The target is dCTP deaminase: MKIPDHLIKDYIKLGRIKISPKFDEKDLRPVGLRVHLGDEILFYEPNQVIDLSSNKFPKYTKVNISKKSFELKPGQFILGHTKERITTDKNILCELDGRSSIARLGLSVHVSAKILDGTFEGNHSGVLEIYNHSNVTYLLKAGIPIGCVTFELLLDKVSGKSKINYKIINKLVSAEGYK
The starting minibinder, which serves as the first template: DDEYYRYAAQKNFLDDMIVLIFLARMAGGDLAAFRRLAEAYYRRHGRSISRRLLDAIFREYRRDPGMRVRDLFRFLRREGLLDDLAAASRDRRR

Folding the sequences together gives this model.
């Protein structure tokens, strides 16, 4: 069951949903909470051939954008993260979605990986899989509104821990960190 | 409303109100179906709920099928049923 805005507020007040830094009320949408681009960008280096059946992962460059913008060129894929760190109880599922205004610019913000089950482990910064489908170069700055998260009440608590093999919670990691 | 948050802070109380409204909708006007679904929910969590409380909630839902969680809370307060639901909502700390 999707949790609407007034119940999201109740769950936040009760500490069953925790958002850090504290959310701005203008970011609360009827069925979700607007999220913002964090200050780290990661992109895979070009001209690599990786056998997906191997244990090898592509080399990457990580860039901090807290003081400068990033040029996202047509056809470029990057990893980013949400500024917000999210914790939920084990019966509250957090999911990432886009924004219609961002989507209309030809930017996707996830690639079929919208479930944020890392929020059950606490202080989870959502990973953004950003692709520029357009013919326009966009400047990305830390703190821009980039997407939305939704919350669902589950019938039961999840029985297991997240299978995410993150070595560092609250930091952007490559696909290798997922192993 | 401070009273609302005092009850909502009790473990499962808010979640149970949300679930009970949802199960009342799924029951399609059938009280026996609502009882079965609600009793299964509580049993799955190692808790129980009285049929008297379920029947009162379902009767109010039938009168106001557009009720929100705060409307259910006000009904339970008006009928003196808040502590009955609070007792059903408590984890069995054992």
């Amino acid at each position: 069951m999707k949790i609407p805005d007034h119940l999201i507020k109740d769950y936040i007040k009760l500490g069953r949903i925790k958002i850090s830094p504290k959310f701005d009320e203008k970011d609360l949408r009827p069925v979700g909470l607007r999220v913002h681009l964090g200050d780290e960008i990661l992109f895979y280096e070009p001209n690599q051939v990786i056998d997906l059946s191997s244990n090898k992962f592509p080399k990457y460059t990580k860039v901090n954008i807290s003081k400068k913008s990033f040029e996202l060129k047509p056809g470029q894929f990057i990893l980013g993260h949400t500024k917000e760190r999210i914790t939920t109880d084990k019966n509250i599922l957090c999911e990432l979605d886009g924004r219609s205004s961002i989507a209309r610019l030809g930017l996707s913000v996830h690639v079929s990986a919208k479930i944020l089950d890392g929020t059950f482990e606490g202080n989870h910064s959502g990973v953004l899989e950003i692709y520029n489908h357009s013919n326009v170069t966009y400047l990305l700055k830390a703190g821009i509104p980039i997407g939305c998260v939704t919350f669902e009440l589950l019938l039961d608590k999840v029985s297991g821990k997240s299978k995410i093999n993150y070595k560092i919670i609250n930091k952007l990691v490559s696909a290798e960190g997922y192993k | 409303d401070d009273e609302y948050y005092r009850y909502a802070a009790q473990k499962n109380f808010l979640d149970d109100m949300i679930v009970l409204i949802f199960l009342a909708r799924m029951a399609g006007g059938d009280l026996a179906a609502f009882r079965r679904l609600a009793e299964a929910y509580y049993r799955r969590h190692g808790r129980s709920i009285s049929r008297r409380l379920l029947d009162a909630i379902f009767r109010e839902y039938r009168r106001d099928p557009g009720m929100r969680v705060r409307d259910l809370f006000r009904f339970l307060r008006r009928e003196g049923l808040l502590d009955d639901l609070a007792a059903a909502s408590r984890d069995r700390r054992r």

Everything said here about structure and binding comes from computational prediction, not from measurement.

Trial 1 makes Y5F + D15S. The predicted effect is strongly negative, and the template stays as it is. In the template, Y5 on the binder's helix 1 hydrogen-bonds to target D10 and packs against D10 and K13. D15, on helix 2, hydrogen-bonds to target Y11 and N91, forms a salt bridge with R16 and packs on L153. With both mutations the model no longer places the binder with confidence, so no new contacts can be read. Serine is shorter and uncharged, so losing the partner for R16 may matter, but the pair is not separated here.

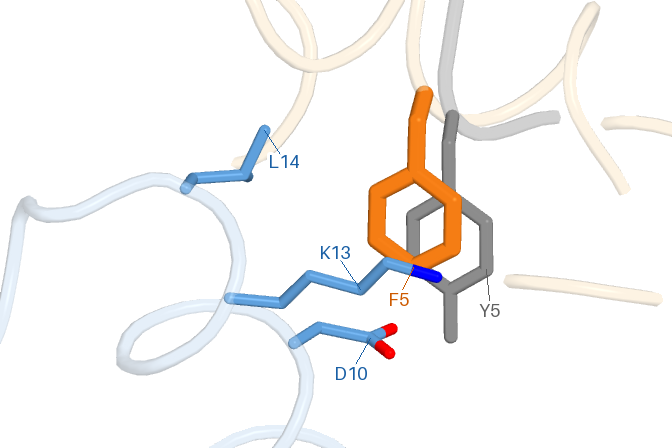
Y5F on the binder, with the old side chain in gray, the new one in orange and target residues D10, K13 and L14 in blue. Here and below, any dashes link polar atoms that lie close in one sampled model; the description keeps to bonds found in a majority of the models.

Trial 2 makes Y5K + D15E. It scores far below the template, which is kept. The same two positions are involved, and again the predicted placement becomes unreliable. Glutamate keeps the negative charge of D15 but is longer, so charge alone does not seem to be enough at this site; K5, meanwhile, brings a positive charge close to target K13. Either change could contribute.

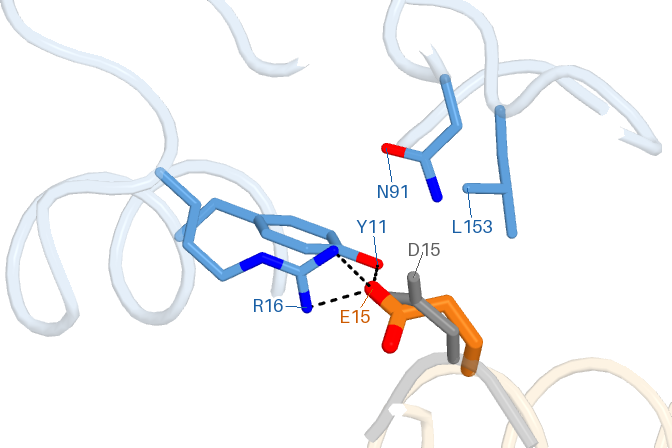
D15E on the binder, shown with target residues Y11, R16, N91 and L153.

Trial 3 makes A9S + R70I. Computed binding goes down, and the template is retained. A9, on helix 1, only grazes target L14, and S9 does the same. R70, on helix 5, has more to lose: its salt bridge with target D10 disappears, and I70 finds no lasting contact. An uncharged side chain cannot pair with an aspartate, which probably explains much of the drop.

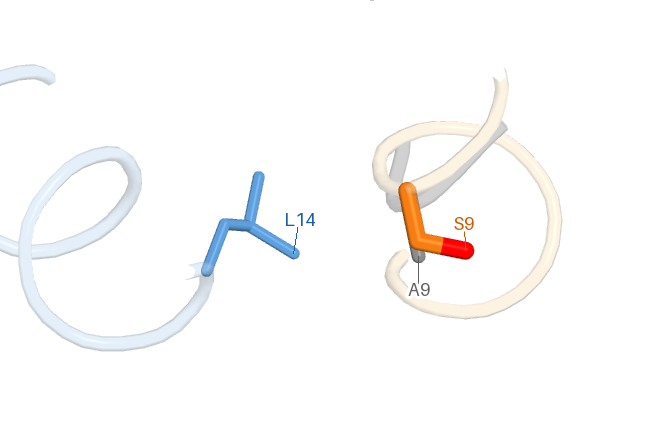
A9S on the binder, shown with target residue L14.

Trial 4 makes A8S + H45V. Predicted binding is essentially unchanged, and the template stays. S8, on helix 1, packs on target L14, which A8 hardly reaches. On helix 3, H45 loses its side-chain hydrogen bond to the backbone of target L155 and its packing on D156, leaving V45 with only a light touch on L155. The small gain may offset the loss, or neither may weigh much.

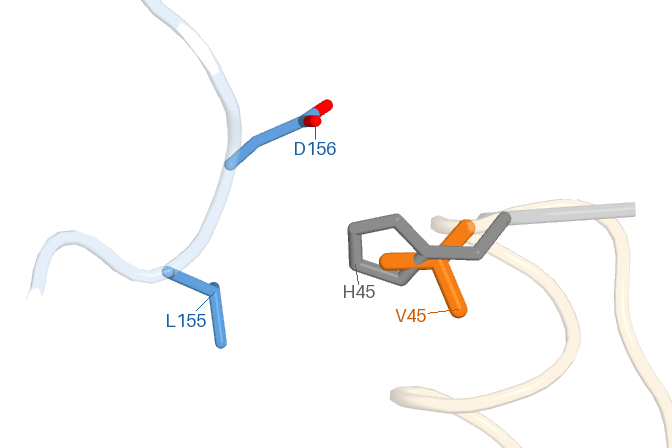
H45V on the binder, shown with target residues L155 and D156.

Trial 5 makes I18V + H45Q. The score is level with the template's, so nothing is carried forward. I18, on helix 2, packs on target M1, L7, Y11 and L153; the smaller V18 keeps only L153. Q45 is polar, yet it also gives up the hydrogen bond to L155 and the packing on D156. The contacts shrink without a matching predicted cost, and they do not say why.

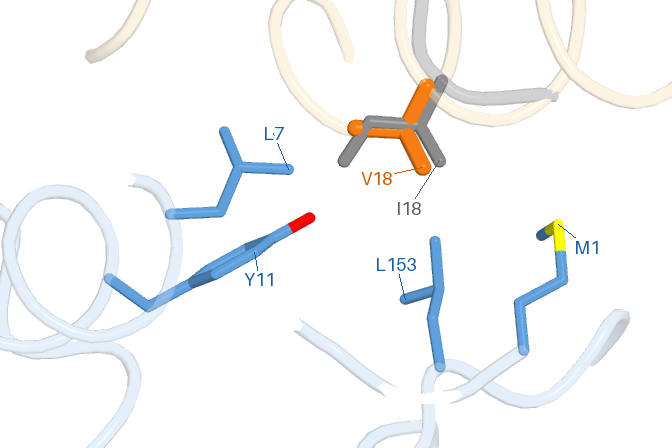
I18V on the binder, shown with target residues M1, L7, Y11 and L153.

Trial 6 makes A9L + D15L. This is predicted to diminish binding severely, and the template remains. D15 again gives up its links to target Y11, N91 and R16, while A9 becomes much bulkier beside target L14. The model finds no dependable placement. Leucine is greasy enough for L153 but cannot answer the charge of R16, a likely part of the problem.

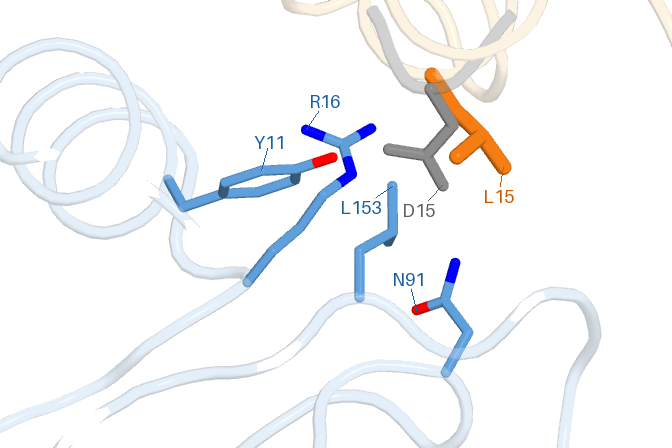
D15L on the binder, shown with target residues Y11, R16, N91 and L153.

Trial 7 makes A8G + R70Y. The predicted effect is negative, and the template is unchanged. G8 grazes target L14 just as A8 does. At position 70 the salt bridge with target D10 is lost, and the tyrosine settles on nothing in its place. A neutral ring is probably a poor substitute for a positive charge here.

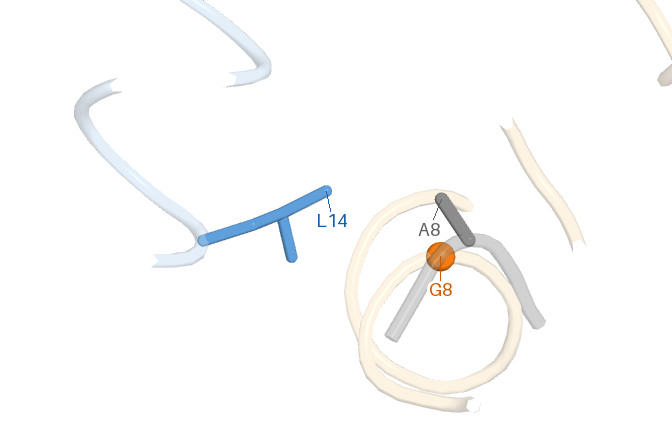
A8G on the binder, shown with target residue L14.

Trial 8 makes Y5F + V19F. Computed binding goes up, and both mutations enter the template. F5 lacks the hydroxyl and so loses the hydrogen bond to target D10, but it still packs on D10 and K13 and adds L14. On helix 2, V19 scarcely meets target M1 and L153, whereas F19 packs on both and on L155. A larger aromatic surface against these greasy residues is a plausible reason, though the two changes are not tested apart.

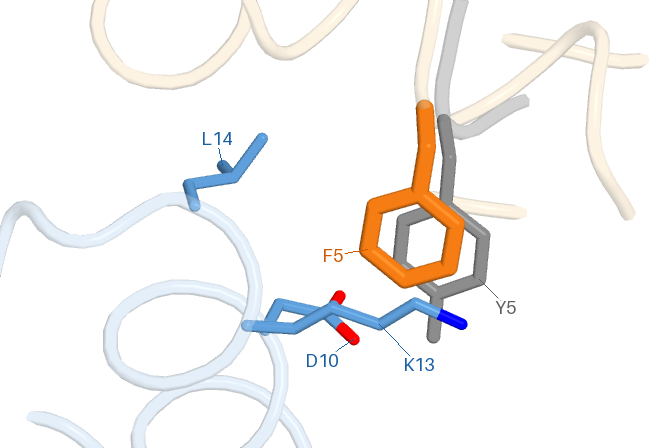
Y5F on the binder, shown with target residues D10, K13 and L14.

Trial 9 makes F5D + R68T. The design scores far below the updated template, which is kept. F5 had been packing on target D10, K13 and L14; R68, in a loop, had merely brushed H6. Confidence in the placement is lost. D5 would put a negative charge near target D10, and that repulsion may be to blame, although R68T could also play a part.

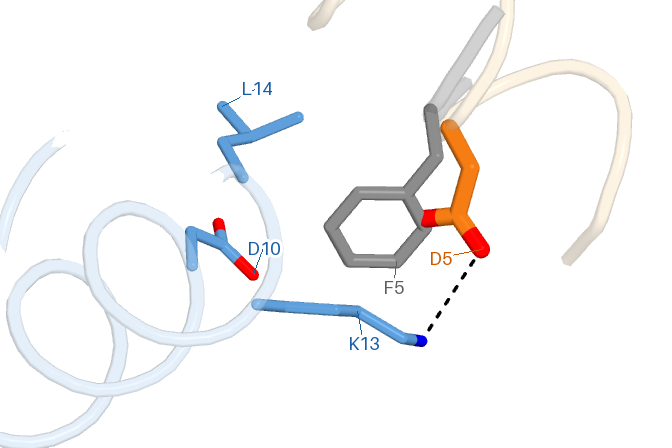
F5D on the binder, shown with target residues D10, K13 and L14.

Trial 10 makes F19L + R70E. It is predicted to weaken binding, so the template stands. L19 keeps only faint contact with target M1 and L155 and loses L153. E70 drops the salt bridge with target D10, and Y41 on helix 3 stops packing on L155. Less surface at position 19 and like charges at position 70 both fit the result.

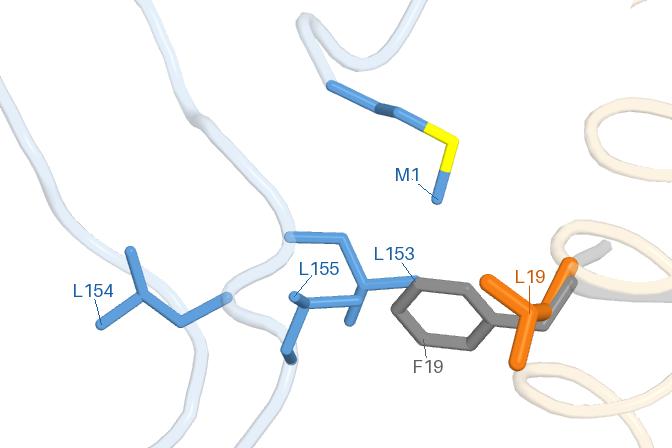
F19L on the binder, shown with target residues M1, L153, L154 and L155.

Trial 11 makes Y4F + S89D. Computed binding falls, and the template is not altered. Y4, on helix 1, hydrogen-bonds to target D10 and packs on it; F4 loses the bond and most of the packing. Position 89 touches nothing before or after. R44 gains packing on target L155, evidently without compensating. The missing hydroxyl is the likeliest reason.

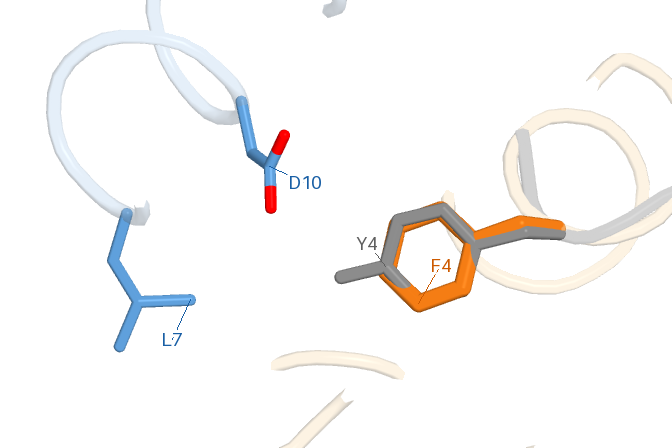
Y4F on the binder, shown with target residues L7 and D10.

Trial 12 makes R68F + R70N. The predicted effect is severely negative, and the template is held. R68 had grazed target H6, and R70 had paired with D10. No trustworthy placement emerges for the double mutant. Asparagine is polar but uncharged, so it cannot replace the salt bridge; how much the bulky F68 adds is unknown.

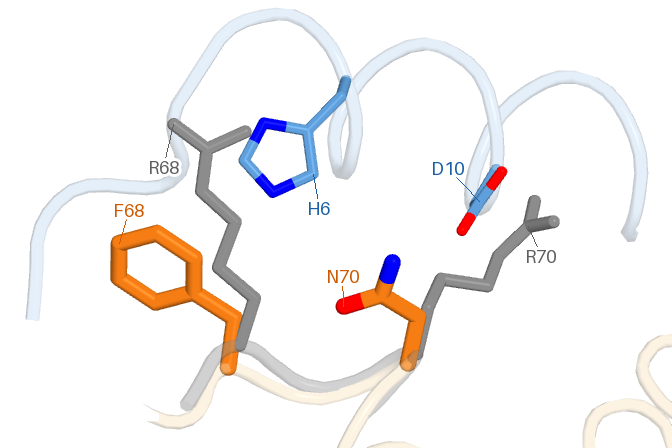
R68F and R70N on the binder, shown with target residues H6 and D10.

Trial 13 makes F22K + A33R. The design scores above the template and replaces it. On helix 2, K22 packs on target M1 as F22 did, and position 33 on helix 3 has no target contact either way. The listed contacts therefore do not explain the gain. Lysine's long carbon chain can plausibly stand in for the ring against methionine.

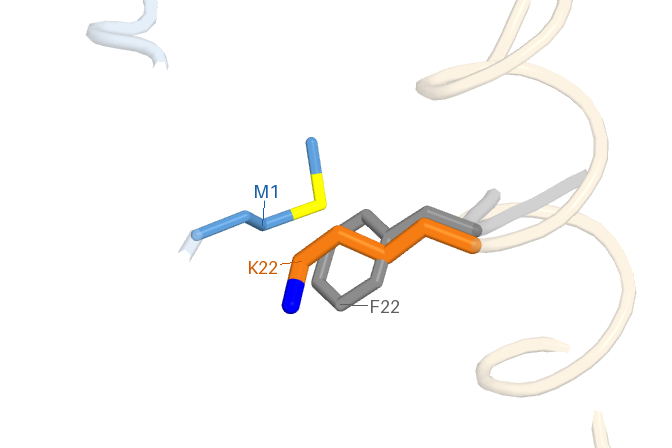
F22K on the binder, shown with target residue M1.

Trial 14 makes L14I + K22L. Predicted binding drops, and the template is preserved. Binder residue 14, on helix 2, packs on target Y11 in both versions, and residue 22 stays on M1. Binder K11 even gains a backbone hydrogen bond to target R16 and a salt bridge with target D89. The contacts leave the decline unexplained.

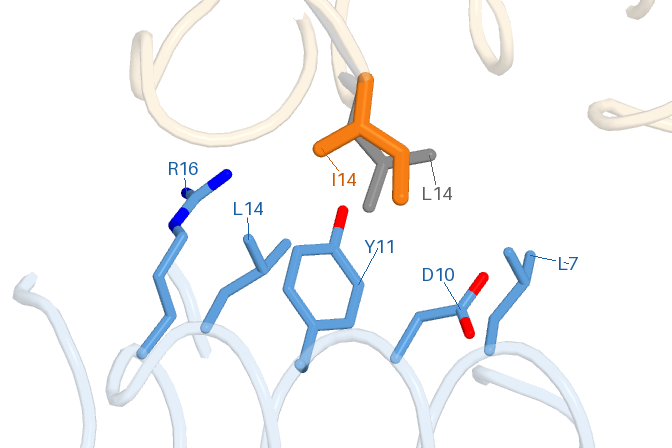
L14I on the binder, shown with target residues L7, D10, Y11, L14 and R16.

Trial 15 makes K11P + M26Q. This is predicted to boost binding, and the pair joins the template. K11, in a loop, sits near target K157, a like charge; P11 has no steady target contact. M26, on helix 2, touches nothing on the target, nor does Q26. Relief of the repulsion is a reasonable guess, but the share of each mutation is unresolved.

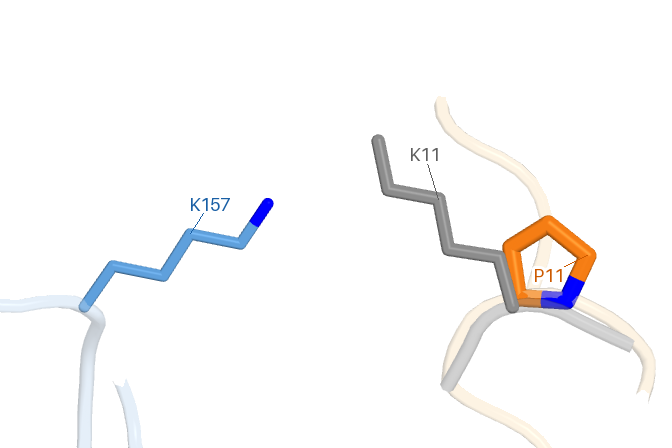
K11P on the binder, shown with target residue K157.

Trial 16 makes K22L + R68L. Computed binding goes down, and the template does not change. L22 still packs on target M1, but L68 loses the light touch on H6, and Y41 no longer packs on L155. That lost packing may contribute, though the contacts cannot assign the effect to one mutation.

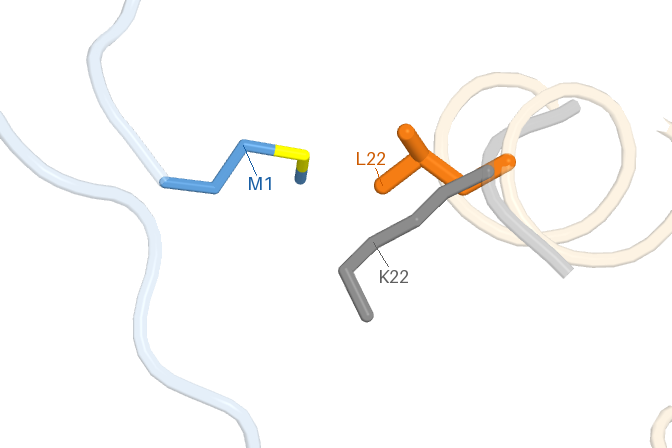
K22L on the binder, shown with target residue M1.

The best design overall is the one from trial 15, predicted to bind far better than the start. It carries Y5F, K11P, V19F, F22K, M26Q and A33R: DDEYFRYAAQPNFLDDMIFLIKLARQAGGDLARFRRLAEAYYRRHGRSISRRLLDAIFREYRRDPGMRVRDLFRFLRREGLLDDLAAASRDRRR

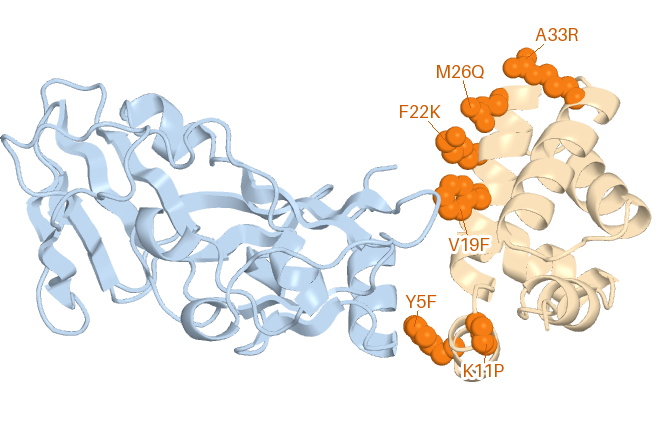
The whole final complex, with the target in pale blue, the binder in pale orange and the side chains that differ from the start as orange spheres.

The predictions favor a binder that answers both the charged and the greasy parts of this surface. Target D10 seems to want a positive partner and a hydroxyl: R70 and Y4 supply them, and isoleucine, tyrosine, glutamate and asparagine at 70 all score lower, as does phenylalanine at 4. Target R16, Y11 and N91 are met by D15, where serine, glutamate and leucine each coincide with a large loss. All these changes came with a partner mutation, so the pattern is stronger than any single trial.

Against target M1, L153 and L155, a large aromatic at position 19 looks better than valine or leucine. Position 5 favors an aromatic ring over lysine or aspartate. Position 22 does best with lysine, although the contacts do not show why. Positions 18 and 45 appear tolerant, since their tested changes cost little. What to avoid is negative charge facing D10, and probably positive charge beside K157; the latter rests on one paired trial.